# Substitutions in a nanobody against a bacterial sensor kinase

A lone lysine stands amid the mostly hydrophobic helices of this binding site, offering both a positive charge and a long hydrocarbon stem. The target is a bacterial heavy metal sensor signal transduction histidine kinase, and the binder is a nanobody. All structures and binding effects here are computed, not measured.

Target sequence: MKSLPIVWQRLVDPEGNTCGRCGNTHESVLAAVEALKEILKPLDVAPILETREIDSESFRVDPSQSNRIWIAGKPIEEWLDAKVSSSCCDTVCEGAHCRTLEIGDRTFEVIPPGMVIKAALIAASKMVDSAKRAGGCACDTGCCTHRHSPF

Starting nanobody: QVQLQESGGGLVQPGGSLRLSCAASGFTFSDYIMYWVRQAPEKGLEWVSTILDDGKIPYYKDSVKGRFTVSRDNAKNTLYLQMNSLKPEDAAQYYCAKFDYDDKKSFGNPESRGQGTQVTVSS

In silico complex, binder last:
């Protein structure tokens, strides 16, 4: 079974809390992973969620690193052909501009589960195609030839 | 208001075929991933098939792979499920559903599906 890594990164303060926007995105990611387990099972692909934290100092240096998702090593915005932007994230936003995701004319401060699912399905389809090519067959019959590296 | 209307169900013999349709309105159909779920009596909802918004990448439950084909016509706002080689275990109420990008519920949300159409398979 192949793994589809999904990495969710957000600011966590010293008390272990995160902002409301990031907390809501966490729920979205959990819901998306549950749906993906069922959808990807026939392809022998398992979605694997990893959560990452950044501290307040890292957030101050680069707030765009909070509320960030990677799927199969690529940022979600690359999968969706989306744009990363920012908005003032809450009543305690003292000059901080937190990550948003723009698709067309819509802006998302909370990344909804449908976007995580869409990006993961695109990524999974490319994993299957890459595995067929990486299997080393020059033909579509499943025969494997010429795939050993001489180095 | 989101509206999804399934049709095309009916009674068939084992090995028979049906084509389900789902007419969509009240939203920009081409912006949404669509899927089919089914429910047999006294069972929960079971995912059947998913198709990406552009119609190019389908996904299937193992038990229907090779027998069912999901497709969509974005110009007609319609989702399809072609069901071939039907088996008694395929008998169920079939629902089309929309992935709601603005909702925290993605899969199995009752507000994002239609009323369903019944498929009955009997010898």
């Amino acid at each position: 079974m192949k793994s589809l890594p999904i990495v969710w990164q957000r600011l966590v303060d010293p008390e272990g809390n995160t902002c409301g926007r990031c907390g809501n995105t966490h729920e979205s990611v959990l819901a998306a992973v549950e749906a993906l387990k069922e959808i990807l099972k026939p392809l022998d692909v398992a979605p694997i969620l990893e959560t990452r934290e950044i501290d307040s100092e890292s957030f101050r240096v680069d707030p765009s690193q909070s509320n960030r998702i990677w799927i199969a090593g690529k940022p979600i915005e690359e999968w969706l052909d989306a744009k990363v932007s920012s908005s003032c994230c809450d009543t305690v936003c003292e000059g901080a501009h937190c990550r948003t995701l723009e698709i067309g004319d819509r802006t998302f401060e909370v990344i909804p589960p449908g976007m995580v699912i869409k990006a993961a399905l695109i990524a999974a389809s490319k994993m299957v195609d890459s595995a067929k090519r990486a299997g080393g067959c020059a033909c579509d019959t499943g025969c494997c030839t010429h795939r050993h590296s001489p180095f | 208001q989101v509206q999804l209307q399934e049709s095309g169900g009916g009674l068939v013999q084992p090995g028979g075929s049906l084509r389900l349709s789902c007419a969509a309105s009240g939203f920009t159909f081409s912006d949404y991933i669509m899927y089919w779920v089914r429910q047999a009596p006294e069972k929960g909802l079971e995912w059947v098939s998913t198709i990406l918004d552009d119609g190019k990448i389908p996904y299937y439950k193992d038990s229907v792979k090779g027998r069912f084909t999901v497709s969509r016509d974005n110009a007609k706002n319609t989702l399809y499920l072609q069901m071939n080689s039907l088996k008694p275990e395929d008998a169920a109420q079939y629902y089309c559903a929309k992935f709601d990008y603005d909702d925290k519920k993605s899969f199995g949300n009752p507000e994002s599906r239609g009323q369903g159409t019944q498929v009955t398979v009997s010898s």

Numbering runs sequentially along each chain, without an antibody scheme. Residues belong to the binder unless marked as the target's. Each step modifies the reference, meaning the best design so far.

## Step 1

Q: Is the Y101L, D103G variant predicted to be affinity-enhancing, affinity-reducing or neutral?

A: Affinity-enhancing, so it becomes the reference. In CDR3, Y101 rests against target G114, while L101 also reaches target M115 and K118. Leucine plausibly suits the methionine and the lysine's stem. Position 103 only grazes the target before and after, and this step cannot separate the two effects.

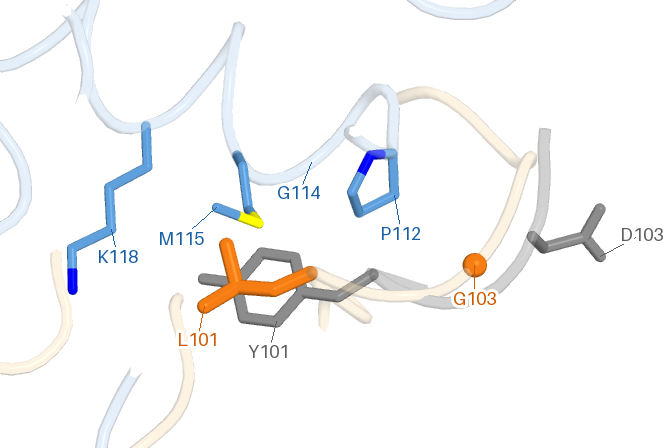
Y101L and D103G by target P112, G114, M115 and K118, with old side chains gray, new ones orange and target residues blue. The close-ups each come from a single predicted structure, whose polar contacts are dashed; some don't hold up in repeat predictions, and the text doesn't count them.

## Step 2

Q: Classify the modelled effect of F99M with S106P on affinity: enhancing, neutral or detrimental?

A: Enhancing, and both carry forward. In CDR3, S106 skims target A35 and I117, whereas P106 settles against target I117. M99 keeps target I117 but loses target G114, and F107 leaves target I117. Proline may add a nonpolar surface while stiffening the loop, though neither substitution is tested alone.

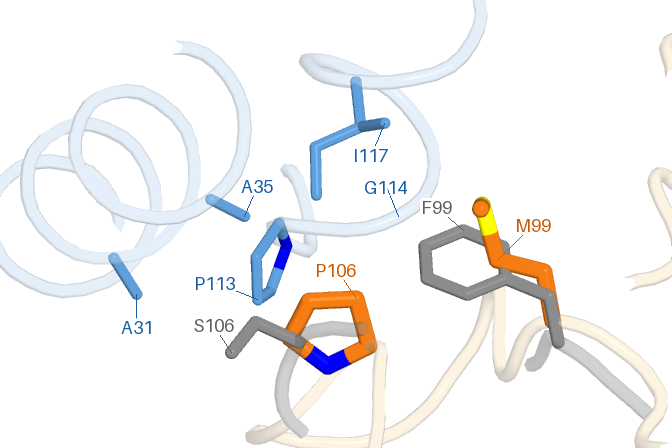
F99M and S106P with target A31, A35, P113, G114 and I117.

## Step 3

Q: Is the Y59P, L101F variant predicted to strengthen or weaken binding?

A: Predicted to weaken it greatly, so the reference stands. Y59 in CDR2 lies against target I39, L40, L43 and L121 and hydrogen-bonds to the backbone of target L121. The variant cannot be placed reliably, leaving its contacts unknown. Losing the tyrosine is a likely cause, but L101F may contribute.

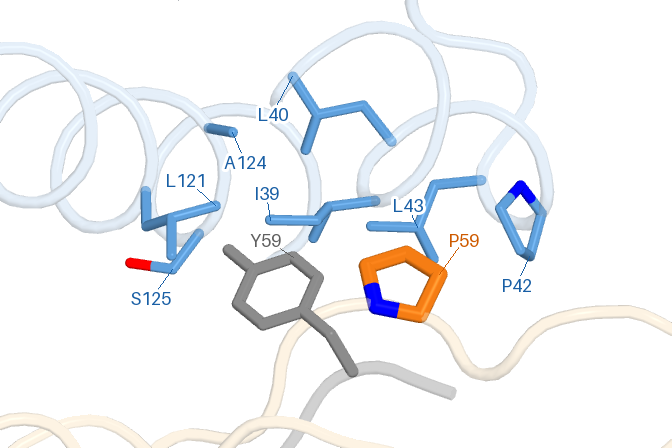
Y59P laid onto the earlier design's pose, near target I39, L40, L43 and L121.

## Step 4

Q: Does Y59V retain less predicted affinity than the reference?

A: Yes, far less, and it is dropped. Valine meets target I39 and P42 but gives up target L40, L43 and L121, along with the hydrogen bond. Framework W47 also loses target E38. Hydrophobicity alone seems insufficient without tyrosine's reach and hydroxyl group.

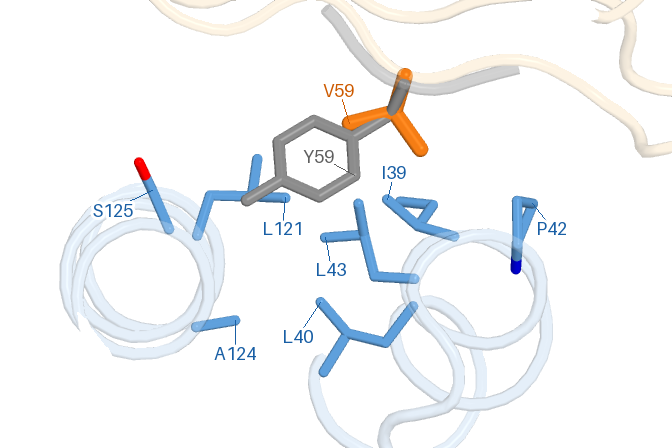
Y59V with target I39, L40, P42, L43 and L121.

## Step 5

Q: P58K: keep or toss, binding-wise?

A: Keep; predicted binding improves. Neither proline nor lysine makes lasting contact with the target from this CDR2 position, so the contacts do not explain the gain.

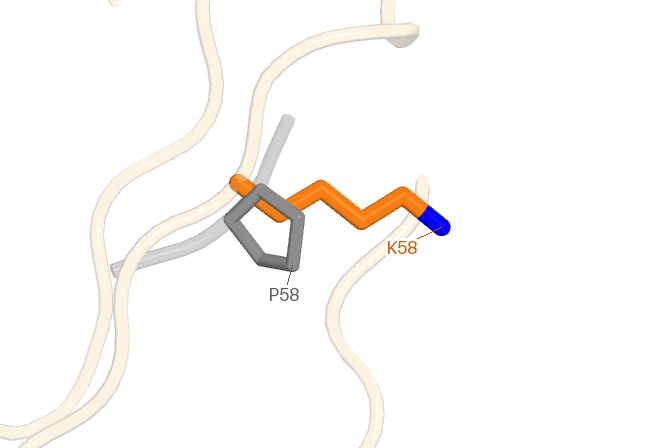
P58K, with no target residue near enough to draw.

## Step 6

Q: Classify the Y59S, F107I variant as affinity-enhancing, affinity-reducing or neutral.

A: Strongly affinity-reducing in the model, so neither is kept. Serine hydrogen-bonds to the backbone of target I39, but forfeits tyrosine's hydrophobic contacts and its bonds to the backbone of target L121 and S125. In CDR3, I107 keeps target I39 and loses target A35. New contacts elsewhere, including W47 with target P42, do not compensate. Step 4 suggests that position 59 accounts for much of the loss.

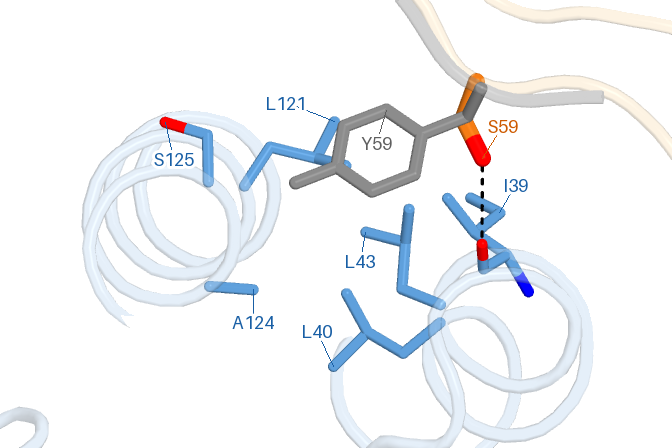
Y59S with target I39, L40, L43, L121 and S125.

## Step 7

Q: Is the combined effect of D31P, T50L and D53P on computed affinity enhancing, neutral or detrimental?

A: Enhancing, and all three enter the reference. In CDR2, T50 hardly reaches target L121, while L50 lies against both target I39 and L121, plausibly filling a hydrophobic gap. P53 exchanges aspartate's salt bridge to target K118 for packing against that lysine. In CDR1, P31 brushes the same lysine, where D31 has no stable contact. M99 also regains target G114. The gain belongs to the set as a whole.

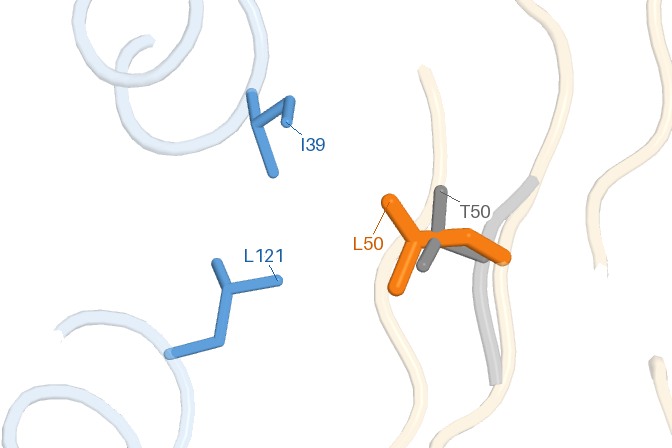
T50L with target I39 and L121.

## Step 8

Q: Are G103L and K104F together expected to strengthen or weaken binding?

A: Expected to weaken it, so the reference stays. K104 only grazes target P113, whereas F104 presses against target A35, P113 and I117, and L101 gains a backbone hydrogen bond with target G114. However, position 103 loses its light contacts, and M99, D102 and P106 lose target G114, F108 and P113, respectively. The added bulk may unsettle the rest of CDR3.

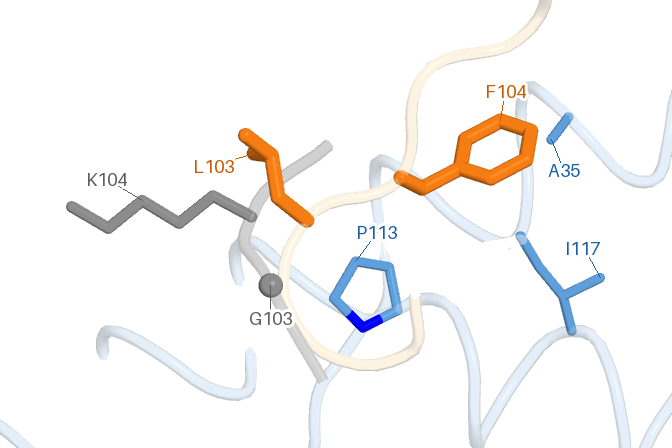
K104F and G103L by target A35, P113 and I117, with the old binder laid onto the new pose.

## Step 9

Q: Does G103D hold less modelled affinity than the reference?

A: Yes, it holds less, and glycine remains. G103 skims target P112 and P113, and aspartate only the latter. P106 gains target A35, but D102 loses target F108. With so little direct contact at 103, glycine's small size or backbone freedom probably helps shape the loop, which also fits steps 1 and 8.

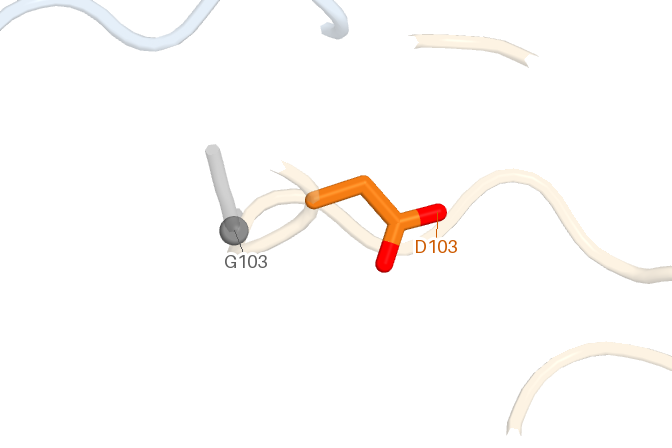
G103D, with no target residue within drawing distance.

## Step 10

Q: I57T, D100I and D102E: keep or toss?

A: Toss; predicted binding worsens sharply. In the reference, I57 in CDR2 rests on target I122 and S125, and D100 brushes target G114. D102 forms a salt bridge with target R106 and leans on target F108. The variant yields no trustworthy placement, so contacts cannot show which substitution is responsible.

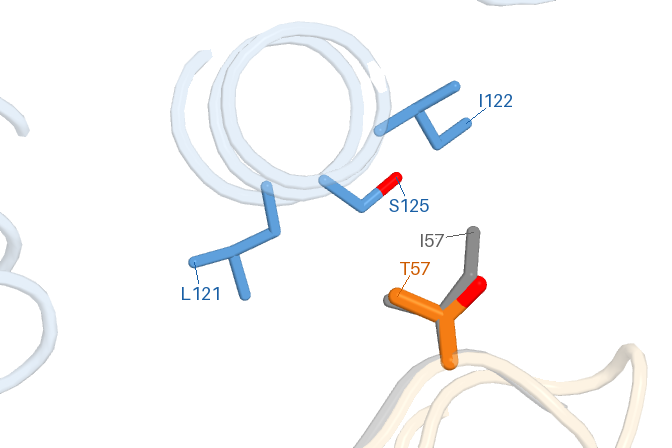
I57T laid onto the earlier design's pose, beside target L121, I122 and S125.

## Step 11

Q: Is the L101V, P106T variant affinity-enhancing, affinity-reducing or neutral?

A: Affinity-reducing by prediction, and both are set aside. L101 lies against target M115 and K118, while the shorter valine merely grazes target R106, P112 and G114. T106 trades proline's contacts with target P113 and I117 for target A35. Either withdrawal from this helix could explain the decline.

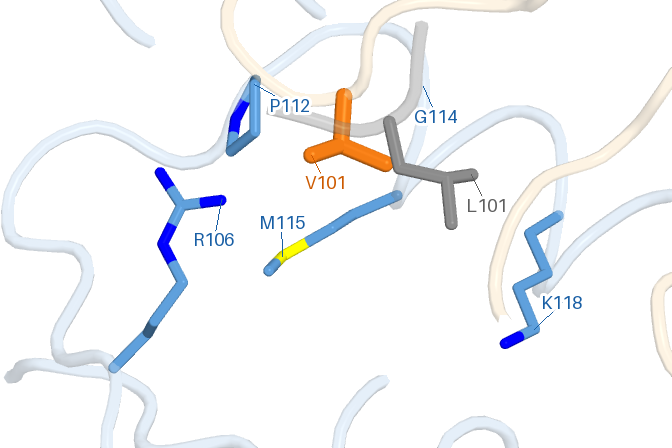
L101V with target R106, P112, G114, M115 and K118.

## Step 12

Q: Classify the effect of P53D on predicted affinity: enhancing, neutral or detrimental?

A: About neutral, so the reference keeps P53. Aspartate restores the salt bridge to target K118 in place of proline's packing, while L101 loses target M115. The lysine appears to accept either partner, suggesting that the gain in step 7 owes more to T50L, D31P or both.

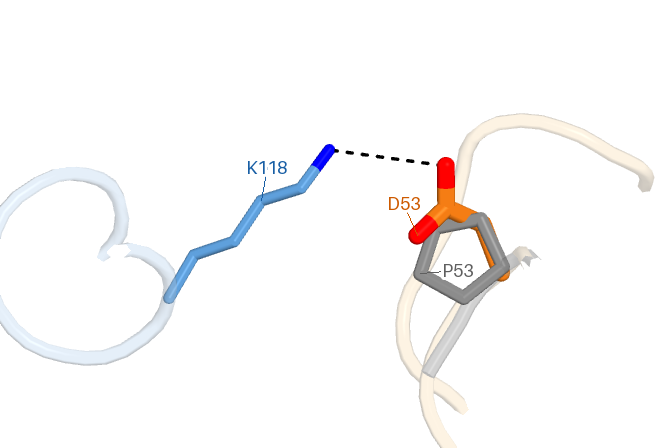
P53D beside target K118.

## Step 13

Q: Is the I57W, D102A variant predicted to strengthen or weaken binding?

A: Predicted to weaken it, so neither carries forward. W57 keeps target S125 but exchanges target I122 for V128. A102 still meets target F108 but cannot form the salt bridge with target R106, and P53 loses target K118. The missing charge, the larger ring or both may be to blame.

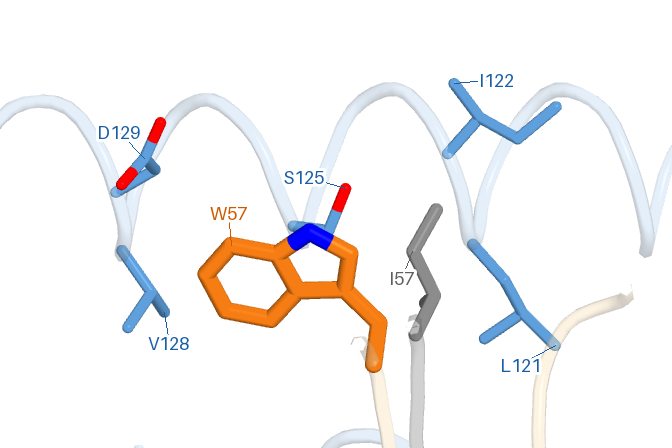
I57W with target L121, I122, S125, V128 and D129.

## Step 14

Q: Does the D102L, G103I variant retain less computed affinity than the reference?

A: Yes, it retains less and is discarded. L102 keeps neither the salt bridge to target R106 nor the contact with target F108. I103 skims only target P113, where glycine also brushes target P112. M99 loses target G114, and P106 loses target P113 and I117. Removing both the charge and the glycine seems to loosen much of CDR3.

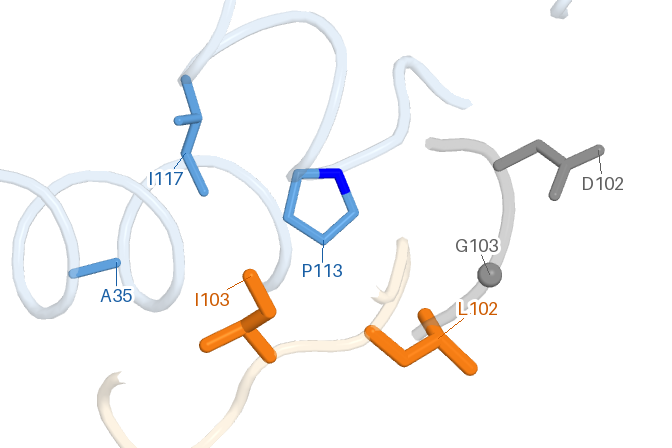
D102L and G103I by target A35, P113 and I117, with the old binder laid onto the new pose.

## Step 15

Q: Y59P alone: keep or toss, binding-wise?

A: Toss; modelled binding becomes far worse. Of tyrosine's partners, proline keeps only target I39, and the hydrogen bonds vanish. L52, P53 and M99 also lose target I122, K118 and G114, respectively, suggesting that Y59 helps seat the wider interface. Y59P thus causes a large predicted loss even without the L101F of step 3.

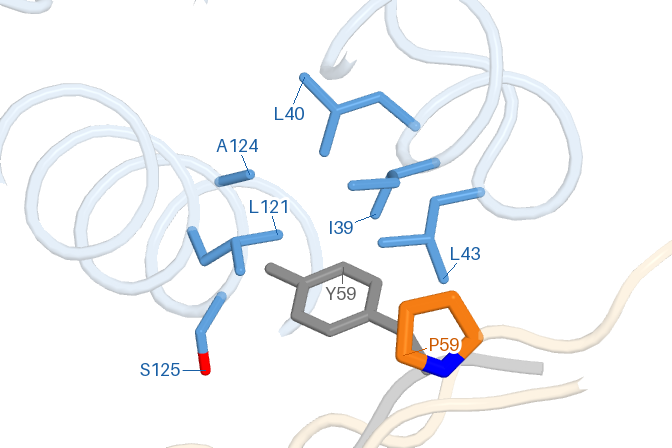
Y59P with target I39, L40, L43, L121 and S125.

## What this target wants from a binder

The best design comes from step 7 and is predicted to bind far better than the start. It carries D31P, T50L, D53P, P58K, F99M, Y101L, D103G and S106P.

Final sequence: QVQLQESGGGLVQPGGSLRLSCAASGFTFSPYIMYWVRQAPEKGLEWVSLILPDGKIKYYKDSVKGRFTVSRDNAKNTLYLQMNSLKPEDAAQYYCAKMDLDGKKPFGNPESRGQGTQVTVSS

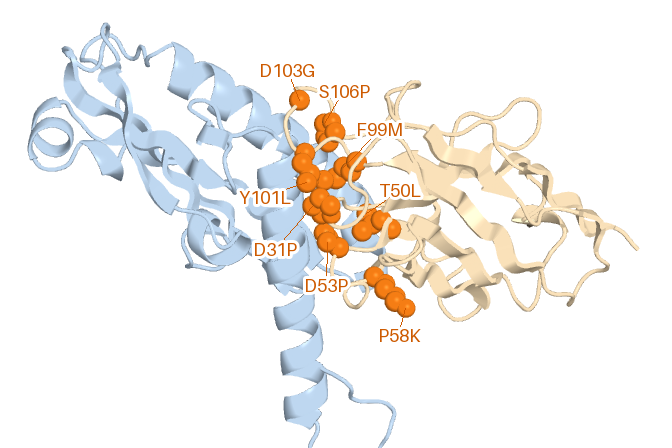
The whole final complex, with the target pale blue, the binder pale orange and side chains that differ from the start as orange spheres.

The predictions most clearly favor tyrosine at 59, spanning target I39, L40, L43 and L121 while hydrogen-bonding to the target's backbone. Around it, they favor designs with aliphatic L50, L52 and I57 covering target I39, L121 and I122. Position 53 can meet target K118 with either proline or aspartate, and K58 is preferred to proline for reasons the contacts leave open.

In CDR3, the favored arrangement has L101 against target M115 and K118, P106 against target P113 and I117, acidic D102 paired with target R106, and glycine at 103. Of these, only the glycine is tested by a single substitution.

The predictions argue against shrinking Y59 or giving 103 a side chain and, less directly, against replacing D102. They also caution against adding hydrophobic bulk where it costs CDR3 its existing contacts.